Antibody Fv design against the chromo domain of Arabidopsis CHROMATIN REMODELING 5

A loop histidine, enclosed by side chains of the starting antibody's VH, was the most distinctive residue of this site on the chromo domain of Arabidopsis thaliana CHROMATIN REMODELING 5. All structures and changes in binding described here were computed, not measured.

Target: DVIEKVLWHQLKGMGEDVQTNNKSTVPVLVSQLFDTEPDWNEMEFLIKWKGQSHLHCQWKTLSDLQNLSGFKKVLNYTKK

Starting design: VH: QVQLVQSGAEVKKPGASVKVSCKASGYTFIIHLMNWMRQAPGQGLEWMGWIFPLDGVIKYADKFQGRVTFTLDTSISTAYMELSRLRSDDTAVYYCARTGGGGKHALDYWGQGTLVTVSS VL: DVVMTQSPLSLPVTLGQPASISCRSSQSLLYSDGNNYLHWYLQKPGQSPQLLIYKASNRASGVPDRFSGSGSGTDFTLKISRVEAEDVGVYYCMQSVDASPTFGQGTKLEIK

Folding the sequences together gives this model.
């Protein structure tokens, strides 16, 4: 599988049925205590796969993604 | 709790258009596909298409291409389906349903349905 | 389009007895991720459809364990181990293996 783009992120296990804003709902974790970026190792990412429809998007962790083609797009997402 | 609430029943003449709304609550609207289906009286379910609210990407069923338009108002978490050049065989109950997350990839929540009647 | 064919189309069943509904697809529903993208819905009289089984064999939240799904590739089965009055309605299978989902014709389950 090839990563086309990262659509969204959330805390691992948080569930999609809670309305969130990526920029405003950083979990109460290390990132909030230190006024820094989220702990991305505790996040999961909604991935759009190259050559697949939005119907088949999946939630994946950094561990799941780190060796896949297009992983730089995940790194770029985390820098924004 | 996830809820999809649709607009009320409509009666239309052939050749007119109808626009059905689907207001979502209880989940992050922009990261779930919104699907539209219809069901003619006494008949089965028919998929009309989906829209992905985050980026506006749409897939229409071939049968409806050119007659159906999906739009959104993300500020009120609402999806719209407009069907133009109505015919009597467009009489049906129209449903919205979201594609579920968490690995389901299925239509896990449905609106209550909107009856559209097209008659001379 | 992927054609979905259900059988039987009408299924009268005695309360307490098992029921079985078949769904066959014109193409394999096995996706590259190893899952079969075949889902089952129940539409009770006067209601919207509700999800019963997703990805062939997984029960949706709140669905009783008397419902089970099985199958792979092109042949799928929904089983009800012991039919109850609340199970009356029309059952639909649906594929989502490609970008354009399609439904089976429906199976009307009735108590005889």
């Amino acid at each position: 599988d090839v990563i086309e783009k990262v659509l969204w992120h959330q805390l691992k296990g948080m569930g999609e049925d809670v309305q969130t804003n990526n920029k405003s709902t950083v979990p109460v974790l290390v990132s909030q205590l230190f006024d820094t970026e989220p702990d991305w190792n505790e996040m999961e990412f909604l991935i759009k796969w190259k050559g697949q429809s939005h119907l088949h998007c999946q939630w994946k962790t950094l561990s799941d993604l780190q060796n896949l083609s297009g992983f730089k797009k995940v790194l770029n997402y985390t820098k924004k | 709790q996830v809820q999809l609430v649709q607009s009320g029943a409509e009666v239309k003449k052939p050749g007119a258009s109808v626009k059905v709304s689907c207001k979502a609550s209880g989940y992050t609207f922009i990261i779930h596909l919104m699907n539209w289906m219809r069901q003619a009286p006494g008949q089965g379910l028919e998929w009309m298409g989906w829209i992905f609210p985050l980026d506006g990407v749409i897939k229409y069923a071939d049968k409806f291409q050119g007659r159906v338009t999906f739009t959104l108002d993300t500020s009120i978490s609402t999806a719209y389906m407009e069907l133009s050049r109505l015919r009597s065989d467009d009489t049906a109950v129209y449903y919205c349903a979201r594609t579920g997350g968490g690995g389901k990839h299925a239509l896990d929540y449905w609106g209550q349905g909107t009856l559209v009647t097209v008659s001379s | 389009d992927v054609v979905m064919t259900q059988s039987p189309l009408s299924l009268p069943v005695t309360l307490g007895q098992p029921a079985s509904i078949s769904c066959r697809s014109s193409q394999s529903l096995l996706y590259s991720d190893g899952n079969n993208y075949l889902h089952w819905y129940l539409q009770k009289p006067g209601q919207s459809p509700q999800l019963l089984i997703y990805k062939a064999s997984n029960r949706a939240s709140g669905v009783p364990d008397r419902f089970s799904g099985s199958g792979s590739g092109t042949d799928f089965t929904l089983k009800i181990s012991r039919v109850e009055a609340e199970d009356v309605g029309v059952y639909y299978c649906m594929q989502s293996v490609d970008a354009s989902p399609t439904f089976g014709q429906g199976t009307k389950l009735e108590i005889k």

Numbering is sequential along each chain and follows no antibody scheme. Binder residues carry VH or VL, and unlabelled residues are the target's. The histidine, His54, lay in a loop running from Gln52 to Cys57, where His56 faced VL. Nearby, the strand residues Leu7, Trp8 and Trp59 offered VH a hydrophobic patch, while Glu16 and Asp17 formed an acidic edge.

With VL A99Y/P101F, predicted affinity probably fell below that of the starting design. Both CDR-L3 positions had only grazed the target. VL Tyr99 now lay against Gln52 and Ser53 and hydrogen-bonded to the Gly51 backbone, while VL Phe101 met Leu55. However, the pose shifted and VH Ile31 left Leu46 and Trp59, suggesting that the rings fitted at the expense of VH.

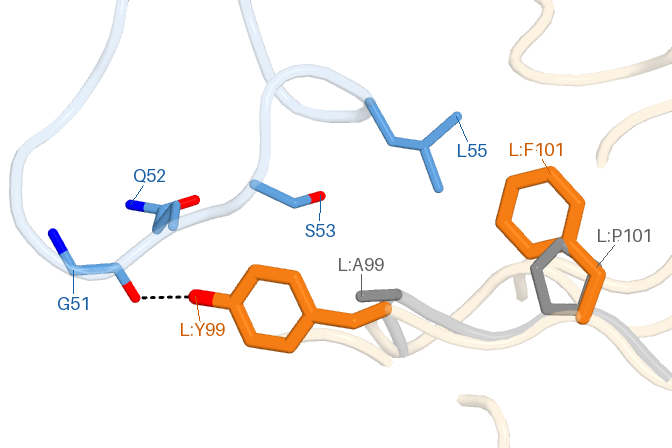
VL A99Y/P101F near Gly51, Gln52, Ser53 and Leu55, with the old binder laid onto the new pose, old side chains gray, new ones orange and target residues blue. Dashes in these pictures mark polar contacts in a single prediction; only those that persist from model to model count as bonds in the text.

Relative to the starting design, VH I30T/H32S made the modelled interaction neither stronger nor weaker. The smaller CDR-H1 side chains gave up most of the contact with Trp8 and the packing against Glu16. New backbone hydrogen bonds from VH to Gln19 and Asn22 may have compensated. Neither swap was kept.

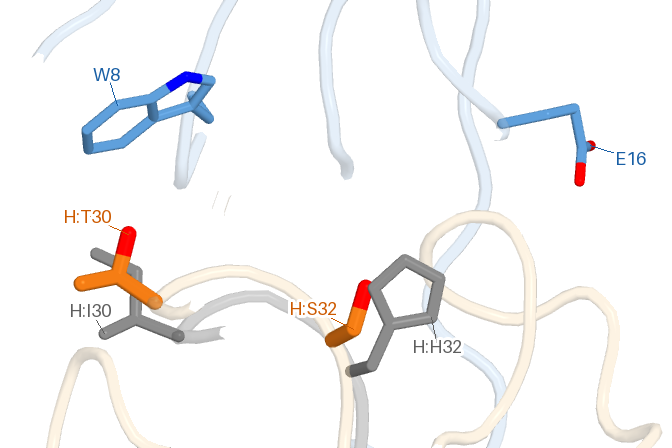
VH I30T/H32S beside Trp8 and Glu16.

The predicted affinity of VH L33H/D55E roughly equalled that of the starting design, which stayed in place. VH His33 hydrogen-bonded to the His54 backbone, where leucine had offered only packing. In CDR-H2, the longer VH Glu55 traded a hydrogen bond with His54 for a salt bridge with Lys5. The pose moved and the bridge from VH Arg98 to Asp17 broke, perhaps cancelling the gains.

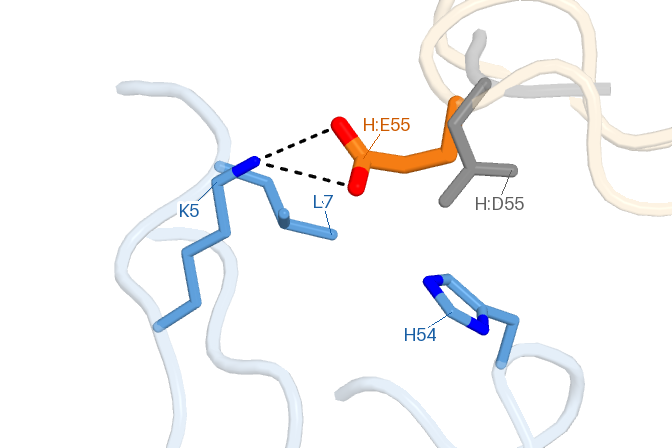
VH D55E with Lys5, Leu7 and His54.

The binding prediction for VH L33H/G103N was a large gain, making it the best design so far. VH His33 preserved the packing against His54 and Leu55 and added a hydrogen bond to His54. In CDR-H3, where glycine had made no lasting contact, VH Asn103 rested on Gln58 and Trp59 and bonded to the Trp59 backbone. VH Lys104 also took over the Asp17 salt bridge from VH Arg98. Since the previous mutant also carried VH L33H, position 103 seemed the likelier source of the gain, though neither swap was tested alone.

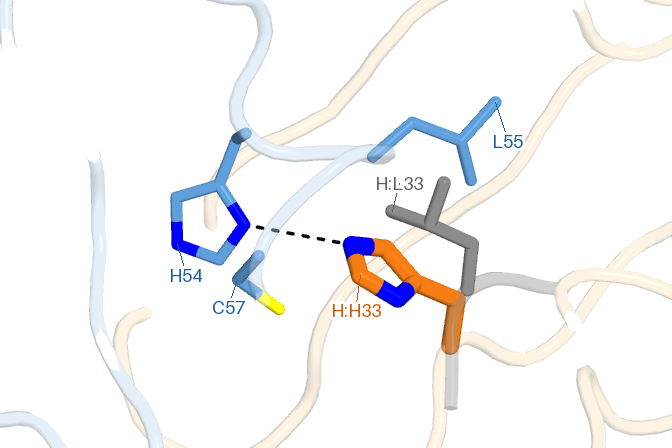
VH L33H with His54, Leu55 and Cys57.

On adding VH D55E and VL A56V/D98S, computed affinity rose slightly, and all three swaps were carried forward. VH Glu55 again exchanged the His54 hydrogen bond for a salt bridge to Lys5, its longer chain lying along Leu7 and His54. VL position 56 remained out of contact, and VL position 98 still only brushed Leu55 and His56. The glutamate was thus the most plausible contributor, although VL Tyr37 also gained a hydrogen bond to Gln58.

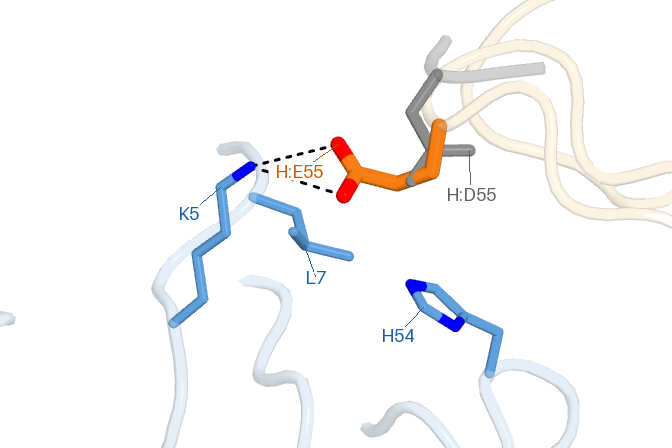
VH D55E among Lys5, Leu7 and His54.

Compared with the new best design so far, VH I30F/L54K/H105L weakened the predicted interaction. VH Phe30 met Trp8 as isoleucine had, but VH Lys54 kept only Leu7 of the Leu7 and Trp8 pair that leucine had covered. VH Leu105 could not make histidine's hydrogen bond to the Cys57 backbone and offered little packing in return. Either that loss or a charge on the hydrophobic patch could have been responsible.

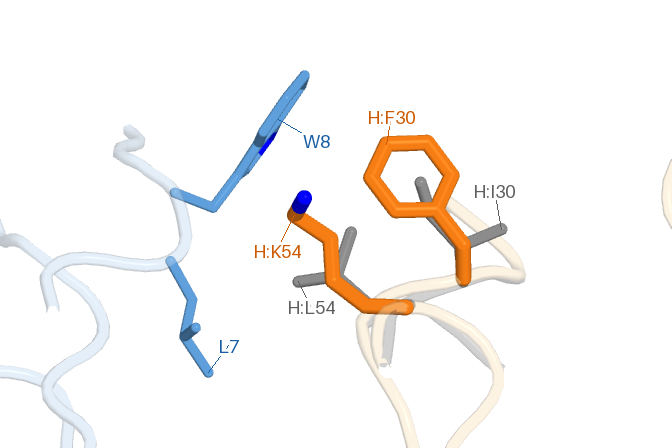
VH I30F/L54K beside Leu7 and Trp8.

The affinity expected from VH H105W with VL S96N/A99N about matched that of the best design so far, and the mutant was set aside. VH Trp105, whose ring can also donate a hydrogen bond, retained the bond to Cys57 and added packing against His56 and Gln58. VL Asn96 preserved its backbone bond to His56, and VL Asn99 bonded to Ser53, which alanine had only skimmed. VL Tyr37 lost His56 and Gln58, possibly offsetting these additions.

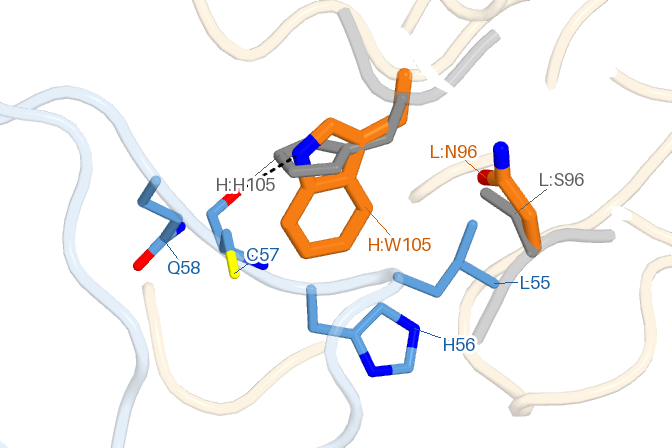
VH H105W and VL S96N with Leu55, His56, Cys57 and Gln58.

For VH V57T with VL A60R/S96Y, the prediction was a large loss of binding. VH Thr57 still sat against His54, and VL Arg60 gave up only a faint contact with Asp17. VL Tyr96 leaned on Leu55 and lost the backbone hydrogen bond that serine had made to His56. A bulky ring at this CDR-L3 position may have disturbed the fit around His56.

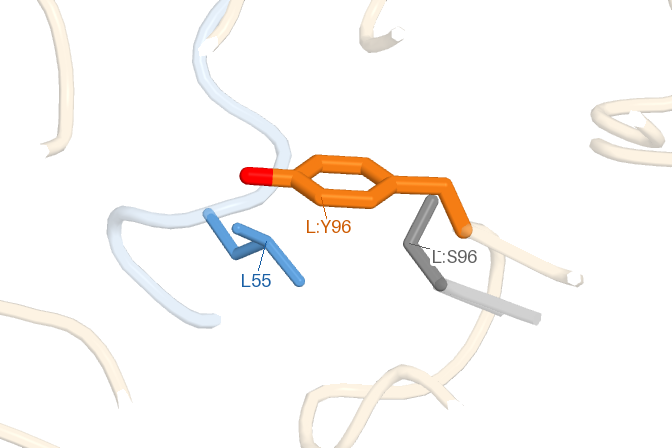
VL S96Y next to Leu55.

With VH G56D and VL S96T, modelled affinity stayed put, and the pair was not adopted. VH position 56 made no stable contact before or after. VL Thr96 kept the backbone bond to His56, as asparagine had, which suggested that a compact side chain was enough there.

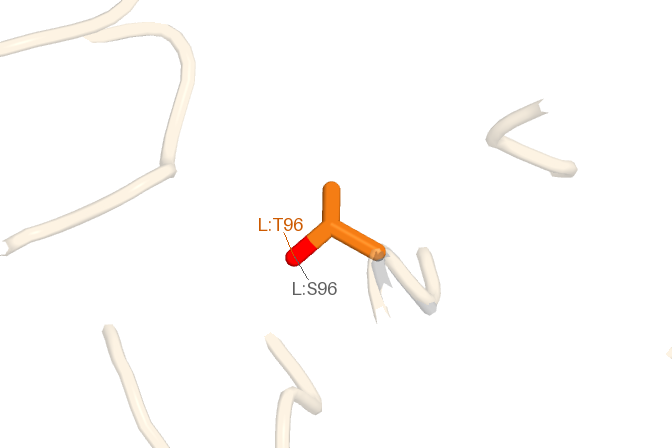
VL S96T, with no target residue near enough to be drawn.

Against the best design so far, VH E55D/N103G with VL S98D made the computed interaction far weaker. These reversions replaced the Lys5 salt bridge with a hydrogen bond to His54 and removed the hold of VH position 103 on Gln58 and Trp59, while VL Asp98 stayed peripheral. The pose shifted, parting VH Ile31 from Trp8 and VH Phe52 from Leu7. VH His33 was still present, so it apparently could not sustain the earlier gain by itself.

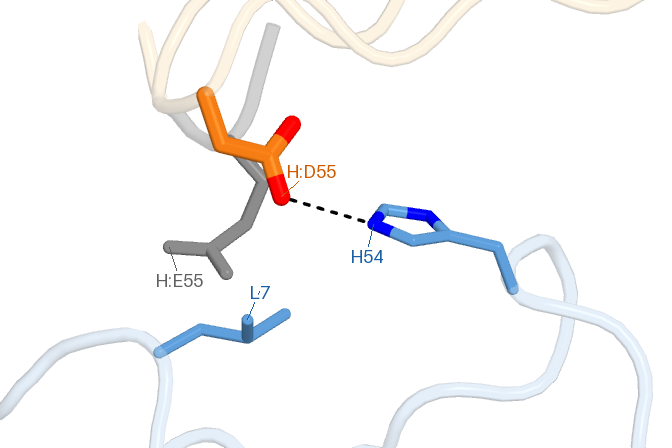
VH E55D with Leu7 and His54, the old binder laid onto the new pose.

The predicted affinity of VH I30W/G102Q with VL Y37K trailed that of the best design so far. VH Trp30 stayed on Trp8. VH Gln102 touched Gly15 and Glu16 and hydrogen-bonded to Glu44, but forfeited glycine's backbone-to-backbone bond with Gly15. VL Lys37 kept neither of tyrosine's contacts, with His56 and Gln58. The cost could have come from either loop.

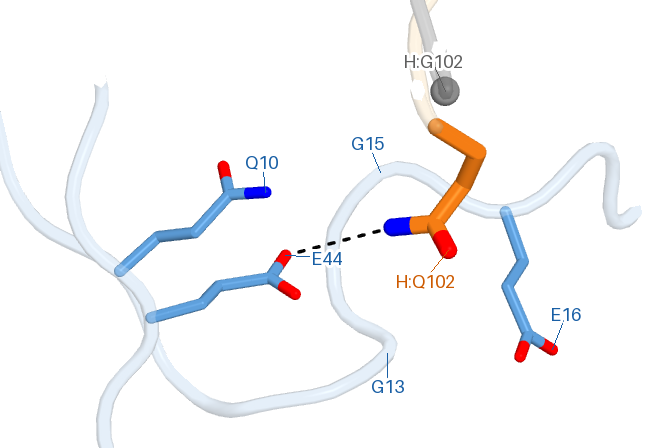
VH G102Q with Gln10, Gly13, Gly15, Glu16 and Glu44.

The computed verdict on VH E55Q with VL Y37L was a loss of binding. VH Gln55 lay along Leu7 and His54 as glutamate had, but lacked the charge for a salt bridge to Lys5. VL Leu37 hardly reached His56 and could not bond to Gln58. Other mutants had shed those VL Tyr37 contacts without penalty, which pointed to the missing charge.

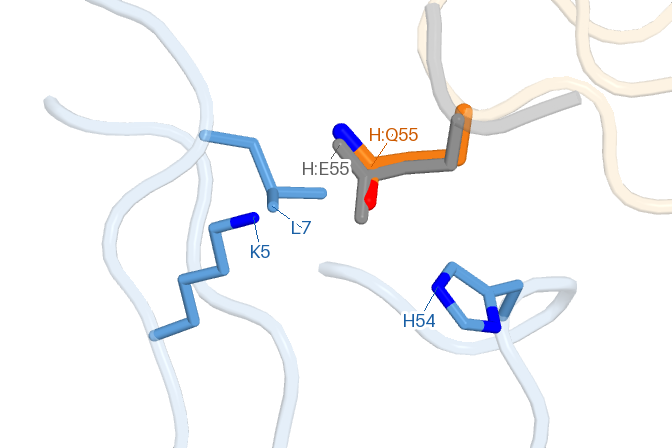
VH E55Q with Lys5, Leu7 and His54.

With VH I30F/G102M and VL V97Y, expected affinity decreased. VH Phe30 kept the Trp8 contact, and VL Tyr97 kept valine's backbone bond to His56. VH Met102 spread over Gly13, Gly15 and Glu16 but, like glutamine, lost the backbone bond to Gly15. Glycine may allow a CDR-H3 conformation that these longer residues disfavor.

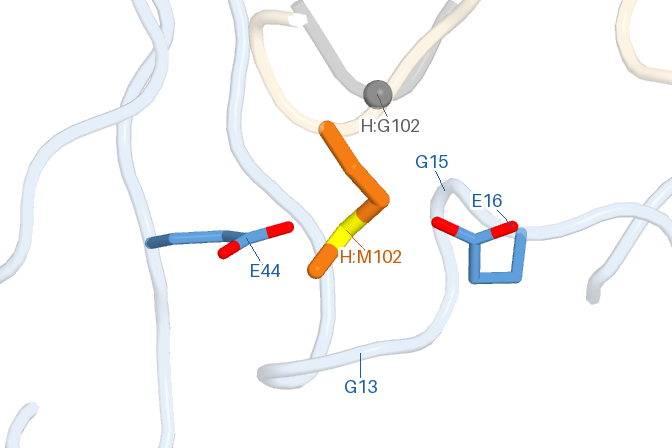
VH G102M with Gly13, Gly15, Glu16 and Glu44.

Relative to the best design so far, VH H33A/N103D left the predicted interaction about as strong, and it was not taken forward. VH Ala33 lost the bond to the His54 backbone and most of the Leu55 contact, and VH Asp103 let go of Gln58 and Trp59. New VH backbone bonds to Thr20 and Asn21 appeared, but the contacts did not readily explain the tolerance. The result cautioned against treating VH His33 or VH Asn103 as indispensable.

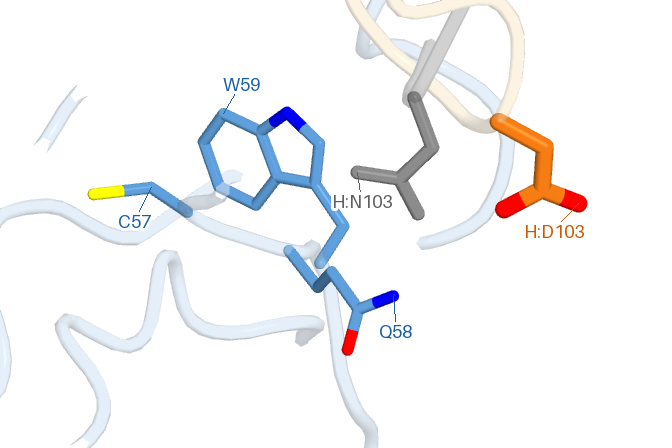
VH N103D near Cys57, Gln58 and Trp59.

The affinity computed for VH H33Y/G101Y fell far short of that of the best design so far. VH His33 had engaged His54 and Leu55, and VH Gly101 had lain at the fringe of Gly15. The mutant could not be placed reliably on the target, so crowding by the tyrosines remained only a guess.

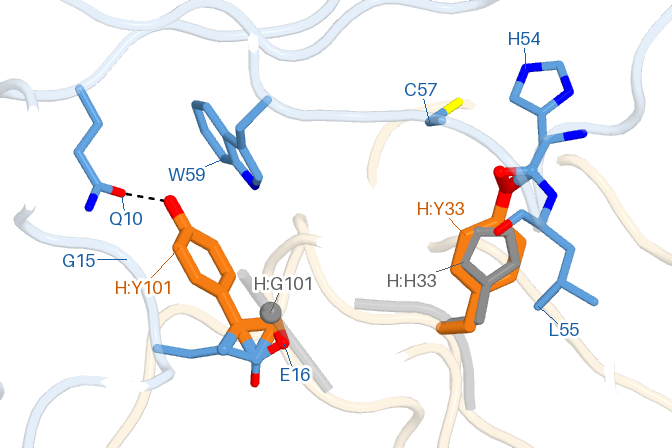
VH H33Y/G101Y with Gln10, Gly15, Glu16, His54, Leu55, Cys57 and Trp59.

The binding prediction for VH H105I with VL S96T was a slight gain, and this mutant became the best design so far. VH Ile105 gave up the hydrogen bond to Cys57 but settled against Leu55 and His56, which leucine at this position had scarcely reached. VL Thr96 kept the backbone bond to His56. Because the threonine had already appeared in a neutral mutant, the fit of the beta-branched isoleucine was the likelier explanation.

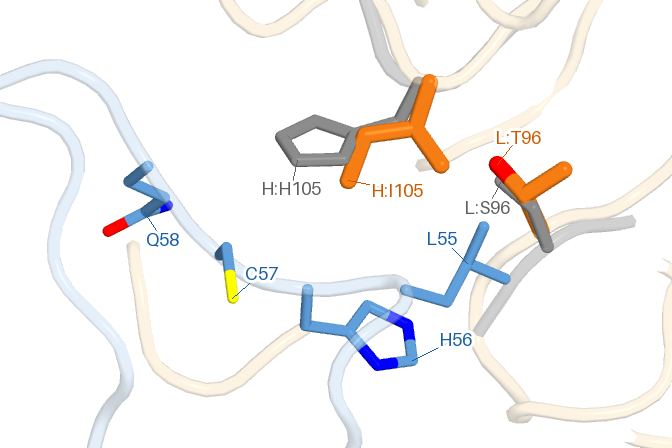
VH H105I and VL S96T with Leu55, His56, Cys57 and Gln58.

When VL Y31H/A99N was added to that design, predicted affinity dropped. In CDR-L1, VL Tyr31 had hydrogen-bonded to Gln52 and rested on both Gln52 and His56, whereas the shorter histidine reached only His56. VL Asn99 again replaced a glancing contact with a bond to Ser53, as it had in a neutral mutant, so losing Gln52 was the more probable cause.

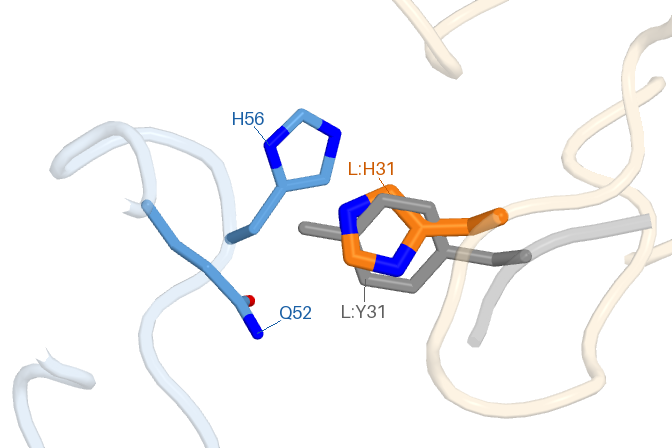
VL Y31H with Gln52 and His56.

The best design overall carried VH L33H/D55E/G103N/H105I and VL A56V/S96T/D98S. It was predicted to bind far better than the starting design, and its interface was modelled with confidence.

Final design: VH: QVQLVQSGAEVKKPGASVKVSCKASGYTFIIHHMNWMRQAPGQGLEWMGWIFPLEGVIKYADKFQGRVTFTLDTSISTAYMELSRLRSDDTAVYYCARTGGGNKIALDYWGQGTLVTVSS VL: DVVMTQSPLSLPVTLGQPASISCRSSQSLLYSDGNNYLHWYLQKPGQSPQLLIYKVSNRASGVPDRFSGSGSGTDFTLKISRVEAEDVGVYYCMQTVSASPTFGQGTKLEIK

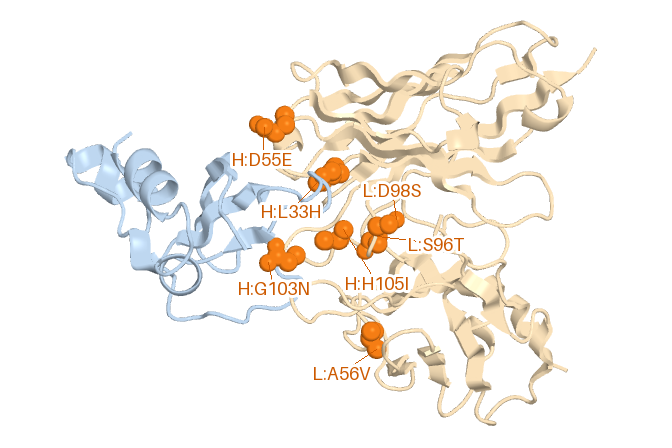
The whole final complex, with the target pale blue, the binder pale orange and side chains that differ from the start as orange spheres.

The predictions favored hydrophobic cover for Leu7, Trp8 and Trp59, supplied by VH Ile30, VH Ile31, VH Phe52 and VH Leu54, with an acid at VH position 55 long enough to reach Lys5. Around the His54 loop they favored VH His33 bonding to the target backbone, VH Ile105 against Leu55 and His56, VL Tyr31 reaching Gln52, and backbone bonds to His56 from VL positions 96 and 97, with a compact side chain at the former. In CDR-H3 they favored VH Gly102 against Gly15 and VH Asn103 against Gln58 and Trp59, although VH Asp103 together with VH Ala33 was tolerated.

The swaps to avoid were all judged in combination. They included long side chains at VH position 102, a return to glycine at VH position 103, lysine at VH position 54, loss of the charge at VH position 55, and replacement of VL Tyr31 or VL Tyr37. Mutants with large rings at VH position 30, VH positions 33 and 101, or VL position 96 or 97 also fared worse, as probably did the one with rings at VL positions 99 and 101. On this site, extra side-chain bulk tended not to improve predicted binding.